# Side-chain swaps in a minibinder against CheY

The target was CheY, a chemotaxis response regulator from Alteromonadaceae, and the starting design was a 66-residue minibinder.

Target sequence: MDKLRPILVVDDVEAICTFICTVLQGNGYVHVDTAHDSAEVMSRVCRIDYQLILMDIKLPKVDGLELLSILHDEIPDAKIVMCSADTSEETVNLAYEIGAVGFLEKPVTPMSLLSLMERL

Starting design: QIFEEVTEEEAKKVIEKYKKLGGKESIDPEKGRLAFIVKNKDGTTTKVILHKVNGKLYLIIVTYKQ

Co-folded model of the target and the binder:
Amino acid sequence: MDKLRPILVVDDVEAICTFICTVLQGNGYVHVDTAHDSAEVMSRVCRIDYQLILMDIKLPKVDGLELLSILHDEIPDAKIVMCSADTSEETVNLAYEIGAVGFLEKPVTPMSLLSLMERL
Amino acid sequence: QIFEEVTEEEAKKVIEKYKKLGGKESIDPEKGRLAFIVKNKDGTTTKVILHKVNGKLYLIIVTYKQ
């Protein structure tokens, strides 16, 4: 991934957003934003062309896979990676079918996150 | 900032309102998507999206500064 292009981290738990941001920023990613719900995601993507969105499947009010479908249609150039504790084959396959380019198992570790960033 | 599931009747009211305001619209019937962009007098922009997914109709309204 390009270290100068913006990344959006989406999770309703602030501590998780902070952890992921800290790992990315500690590895040279200079522009990392956060969002805690679907309305905030939409506010962010209207203003900024993110290269990558790391998005929790479990979000308030809206299924994260439904938000993935909307974002894939609205901002097709952004890469979207889903984050979930549910790693069932069904859930992972559905995420990729909708348009995800990656999948991270929660809890996210520095190694798993940085390994993903290297593959993208 | 709004991201909510709405009924077809609520969606029709939103469409009528934003057409009256002269918003520029974009339609993708295959995806059940309709969008309006309105430039507000204070320099902000309001984007309104109606989008179907999994049989649900979502209304998204975002006001932002360019």

Every structure and binding outcome described here was computed rather than measured.

The binder laid its strands across the target's helices. Binder Phe3, Ile60 and Val62 covered a largely nonpolar patch around target Met42, while binder Lys56, Lys31 and Arg33 paired with the target's acidic Glu66, Asp73 and Glu74, respectively. Each step applied swaps to the running best, initially this design, and only improvements were carried forward.

Step 1. R33M/Y58E replaced binder Arg33, salt-bridged to target Glu74, and binder Tyr58, which lay against target Glu66 and hydrogen-bonded to it. Much weaker binding was computed for the pair. No reliable pose emerged, but losing a positive charge and adding a negative one probably suited this acidic surface poorly.

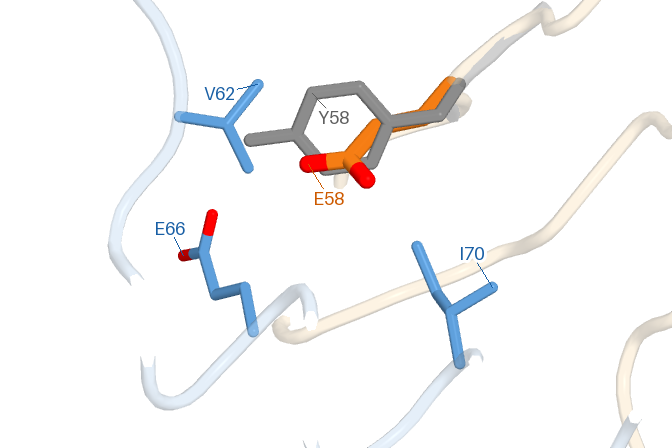
Y58E laid onto the earlier design's pose, with the old side chain in gray, the new one in orange, and target Val62, Glu66 and Ile70 in blue. Here and below, any dashes link polar atoms that lie close in one sampled model; the text counts only contacts that most of the models share.

Step 2. V62N put an amide in place of binder Val62, which rested on target Met42, Ser43 and Cys46. The predicted verdict was a large loss. The binder's placement became uncertain, perhaps because burying a polar group against methionine and cysteine is costly.

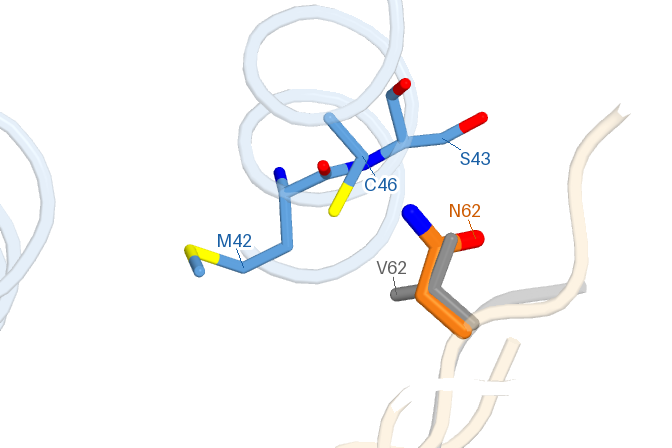
V62N laid onto the earlier pose, beside target Met42, Ser43 and Cys46.

Step 3. R33K/Y58T changed the binder's partners for target Glu74 and Glu66 to lysine and threonine. With both in place, the target was predicted to be engaged far worse than by the running best. No dependable pose was found. Preserving charge was apparently not enough, though neither swap could be blamed alone.

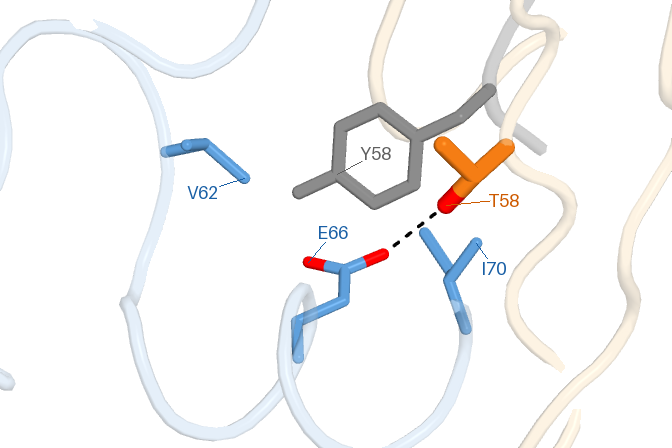
Y58T with target Val62, Glu66 and Ile70.

Step 4. Y58V exchanged the binder tyrosine on target Glu66 for a small, branched side chain. What it produced in the prediction was much weaker binding. The complex could not be modelled with confidence, and valine presumably lacked the reach and hydrogen bonding that tyrosine supplied.

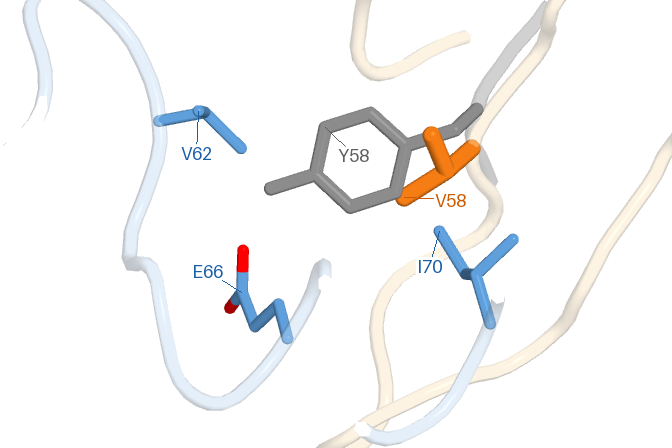
Y58V with target Val62, Glu66 and Ile70.

Step 5. K65Y altered a binder loop lysine that only grazed target Arg47. Compared with the running best, the variant showed a large loss of predicted affinity. Binder Tyr65 found no lasting partner, and binder Lys56 stopped packing against target Glu66. These small changes did not explain so large a drop.

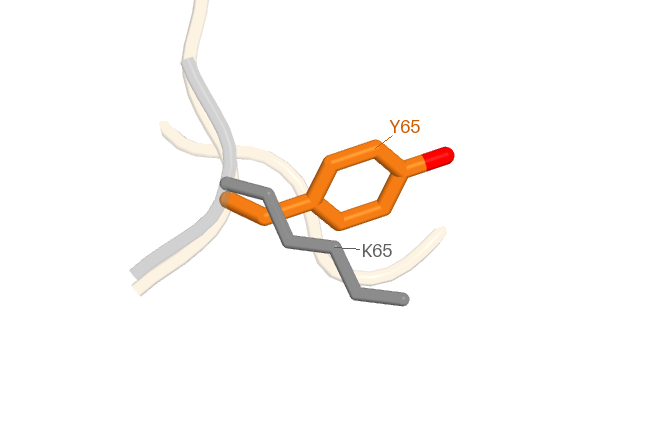
K65Y, with no target residue near enough to draw.

Step 6. V62M lengthened the binder side chain lying on target Met42, Ser43 and Cys46. Computed binding was weaker. The methionine kept target Met42 and Cys46 but lost Ser43. Binder Gln1 reached target Met42 and Ser43, and binder Lys47 bridged to target Glu74, while binder Phe3, Arg33 and Tyr64 lost packing against target Ala39, Glu74 and Arg47, respectively. The extra length may have shifted the fit.

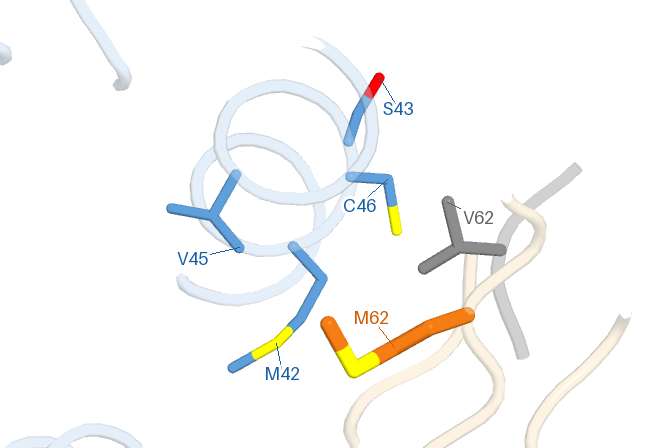
V62M with target Met42, Ser43, Val45 and Cys46.

Step 7. Y64E placed an acid where binder Tyr64 leaned on target Cys46 and Arg47. The computed verdict was a large loss. Glutamate merely brushed those residues and formed no salt bridge, although binder Gln1 gained contact with target Ser43. The ring's broad surface seemed to matter more than a charge opposite the arginine.

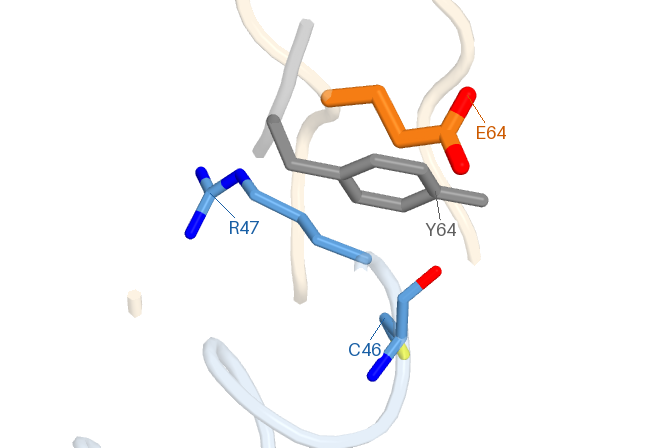
Y64E with target Cys46 and Arg47.

Step 8. K31Y/V62F put aromatic rings in place of the binder lysine paired with target Asp73 and the binder valine on target Met42, Ser43 and Cys46. With these swaps, modelled engagement was far worse than for the running best. No trustworthy pose remained. Loss of the salt bridge, crowding by phenylalanine, or both could have been responsible.

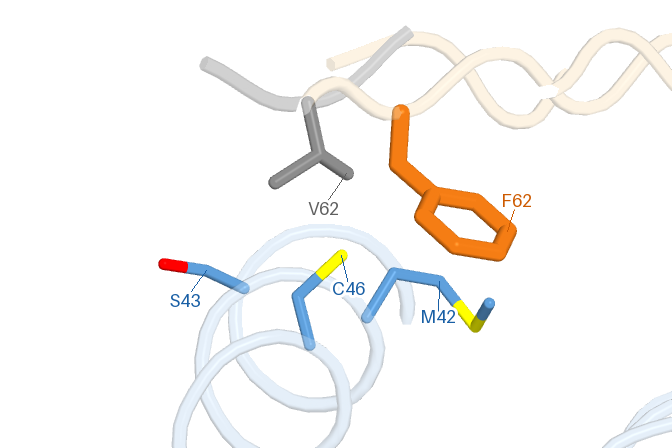
V62F with target Met42, Ser43 and Cys46.

Step 9. F3E/K31W replaced binder Phe3, nestled among target Ser38, Ala39, Met42, Val62, Leu67 and Ile70, and binder Lys31, the partner of target Asp73. The pair produced much weaker predicted binding. The pose was unresolved, plausibly because a charge entered a greasy pocket while a salt bridge was removed.

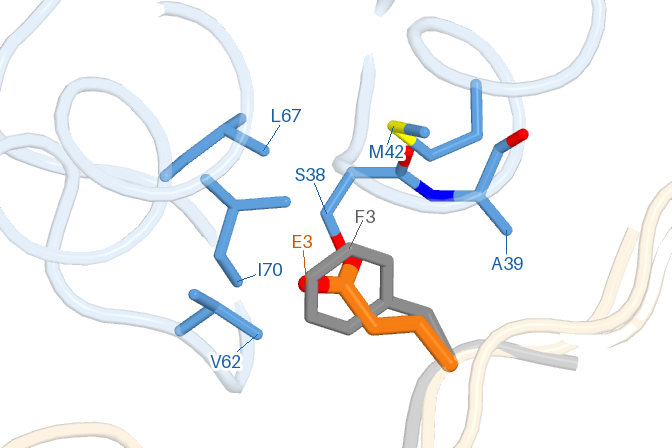
F3E laid onto the earlier pose, among target Ser38, Ala39, Met42, Val62, Leu67 and Ile70.

Step 10. Y58F/I60L removed the binder hydroxyl bonded to target Glu66 and reshaped the binder side chain touching target Met42. Against the running best, this variant showed a large loss of computed affinity. Conservative as the swaps were, no convincing pose survived, suggesting that the hydroxyl, isoleucine's branching, or both mattered.

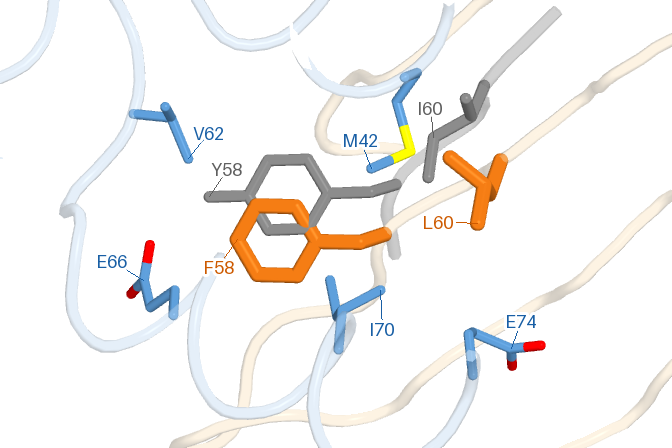
Y58F/I60L with target Met42, Val62, Glu66, Ile70 and Glu74.

Step 11. I49D substituted aspartate for binder Ile49, which sat against target Glu74. Much weaker binding was computed. The binder had no clear placement, probably because a nonpolar contact had become a meeting of two negative charges.

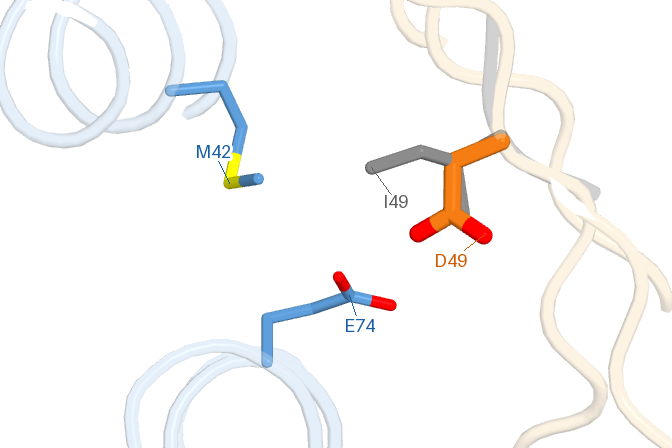
I49D laid onto the earlier pose, with target Met42 and Glu74.

Step 12. F3E, now alone, replaced the binder ring in the pocket around target Met42, Leu67 and Ile70. The predicted verdict was a large loss. The pose was again uncertain, so this swap did not need K31W to disrupt it, consistent with the cost of losing the ring and burying a charge.

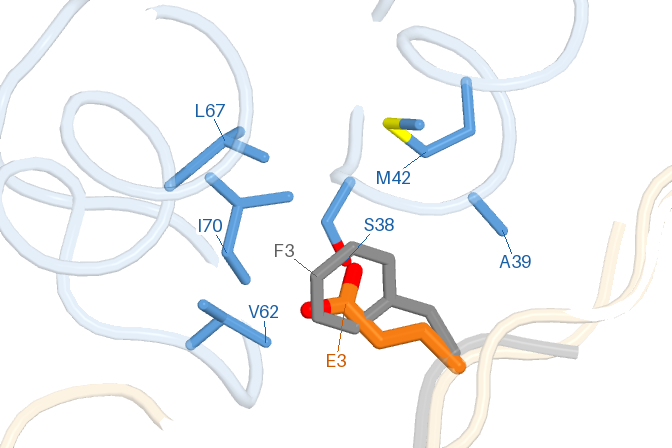
F3E laid onto the earlier pose, with target residues including Met42, Leu67 and Ile70.

Step 13. F3M offered the same target pocket a flexible, nonpolar chain instead of the ring. With it in place, the target was predicted to be engaged worse than by the running best. Binder Met3 still touched target Ser38, Ala39, Val62 and Leu67, but not Met42 or Ile70. It apparently suited the pocket's chemistry without filling it as phenylalanine had.

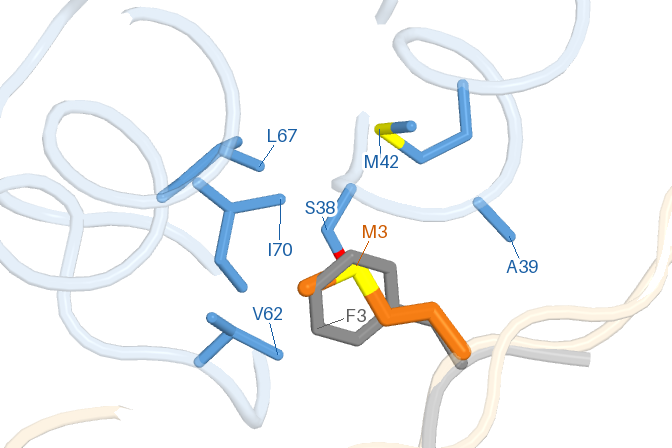
F3M among target Ser38, Ala39, Met42, Val62, Leu67 and Ile70.

Step 14. K56N shortened and neutralized binder Lys56, which lay along target Glu66 and formed a salt bridge with it. The swap produced weaker modelled binding. Binder Asn56 hydrogen-bonded to the same glutamate, probably an incomplete substitute for the charge pairing and packing.

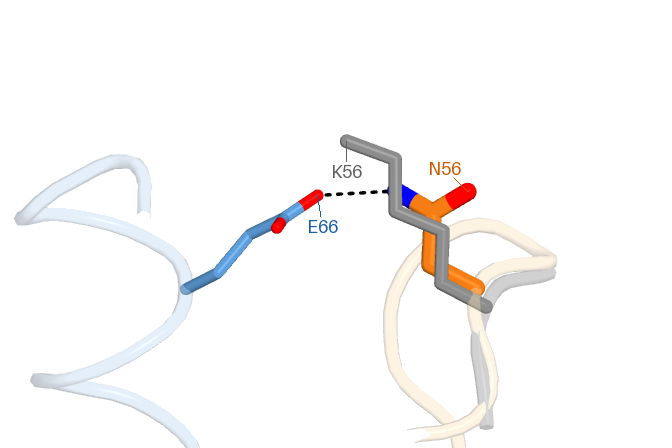
K56N with target Glu66.

Step 15. F3V/I60F shrank the binder's pocket-filling Phe3 and enlarged its Ile60, which touched target Met42. Relative to the running best, predicted affinity fell sharply. Binder Val3 made no stable contact, binder Phe60 reached target Ser38, Met42 and Ile70, and binder Lys56 lost its packing against target Glu66. A ring supplied from another strand seemed unable to replace the original.

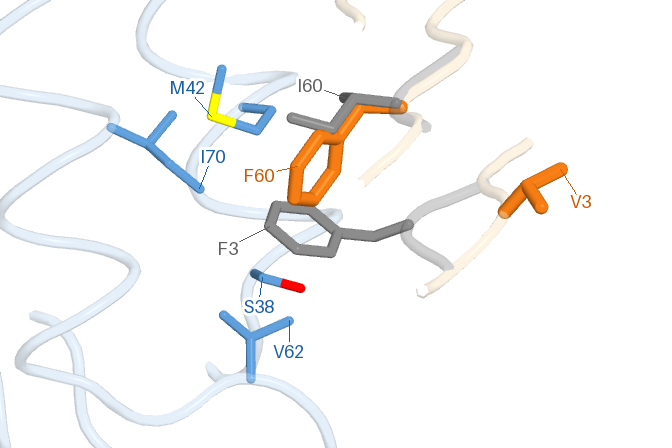
F3V/I60F, with the old binder laid onto the new pose, near target Ser38, Met42, Val62 and Ile70.

Step 16. L34I/K52R changed binder Leu34 and Lys52, two strand residues without persistent target contacts. Tighter binding was computed, and this variant became the running best. Neither new side chain held the target either, so contacts did not explain the gain. One or both swaps may have helped through the binder's own structure.

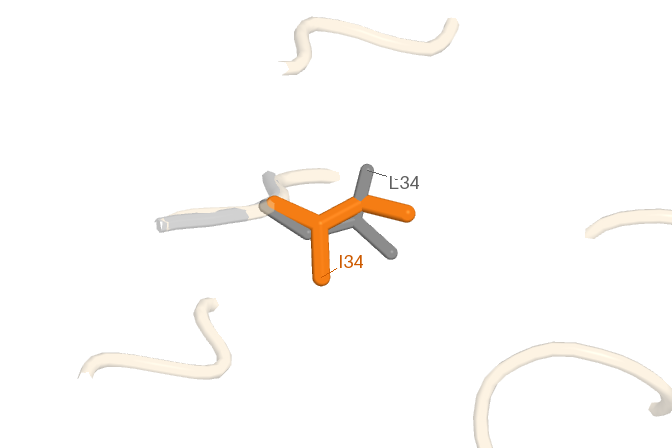
L34I, with no target residue near enough to draw.

Step 17. Y58V/V62D, made on top of L34I/K52R, replaced binder Tyr58, now touching target Ile70 as well as Glu66, and binder Val62, on target Met42, Ser43 and Cys46. The predicted verdict was a large loss. No credible pose emerged. Y58V had already been damaging alone, and aspartate on a largely nonpolar patch may have added to the cost.

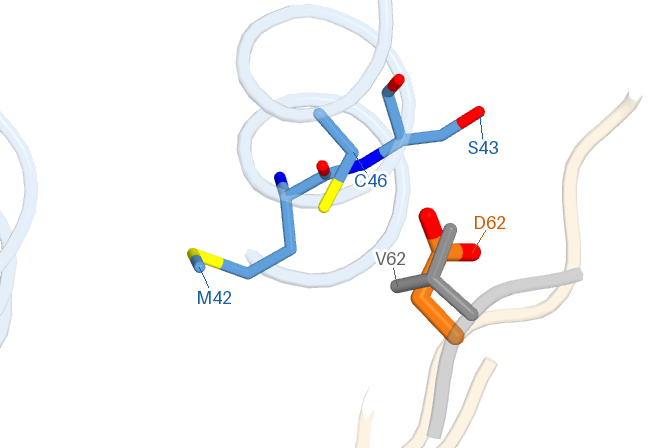
V62D with target Met42, Ser43 and Cys46.

Step 18. H51R replaced binder His51, which touched target Ile70 and Asp73 and hydrogen-bonded to the latter. With arginine in place, the target was predicted to be engaged better than by the running best, and the swap was kept. Binder Arg51 stayed against target Ile70, formed a salt bridge with Asp73 and hydrogen-bonded to Ser69. Target Ile70 gained contact with binder Ile60 and lost it with binder Tyr58, while binder Arg33 stopped packing against target Glu74. Arginine's reach and positive charge likely suited this acidic edge.

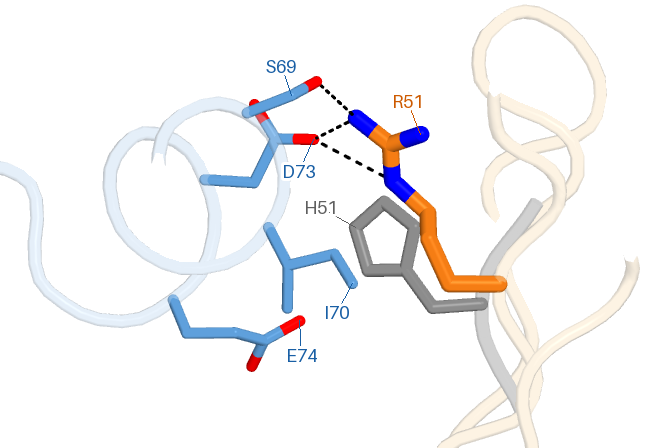
H51R with target Ser69, Ile70, Asp73 and Glu74.

The overall best design carried L34I/H51R/K52R. It was predicted to bind far better than the starting design, with a confidently modelled interface.

Final design: QIFEEVTEEEAKKVIEKYKKLGGKESIDPEKGRIAFIVKNKDGTTTKVILRRVNGKLYLIIVTYKQ

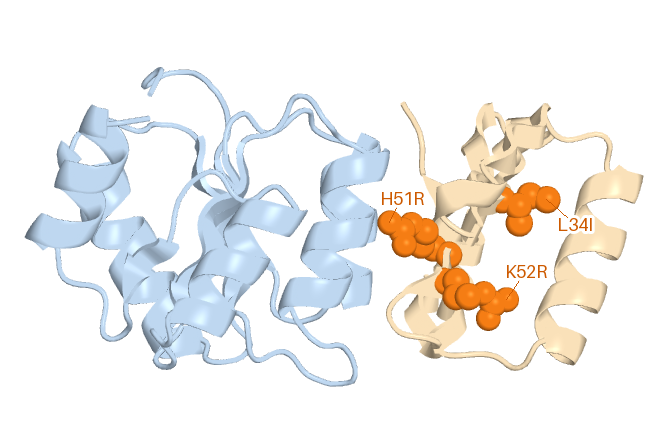
The final complex, with the target in pale blue, the binder in pale orange, and the L34I/H51R/K52R side chains as orange spheres.

On the target's nonpolar patch, the predictions favored closely fitted hydrophobic binder residues: phenylalanine at position 3, compact valine at 62, and tyrosine at 64 over target Cys46 and Arg47. Binder Ile60 also stayed, though it was never varied alone.

Along the acidic helix, they favored long, positive side chains and hydrogen-bond donors, notably binder Arg51 facing target Asp73 and binder Lys56 and Tyr58 facing target Glu66. Binder Lys31, Arg33 and Lys47 supplied further salt bridges whose separate worth was untested, and binder Ile49 gave target Glu74 a nonpolar surface to rest on. Outside the main contacts, the predictions favored binder Lys65 and the Ile34 and Arg52 pair, for unclear reasons. They argued against acids at binder positions 3, 49 and 64, polar or longer side chains at 62, and giving up the rings at 3 and 58.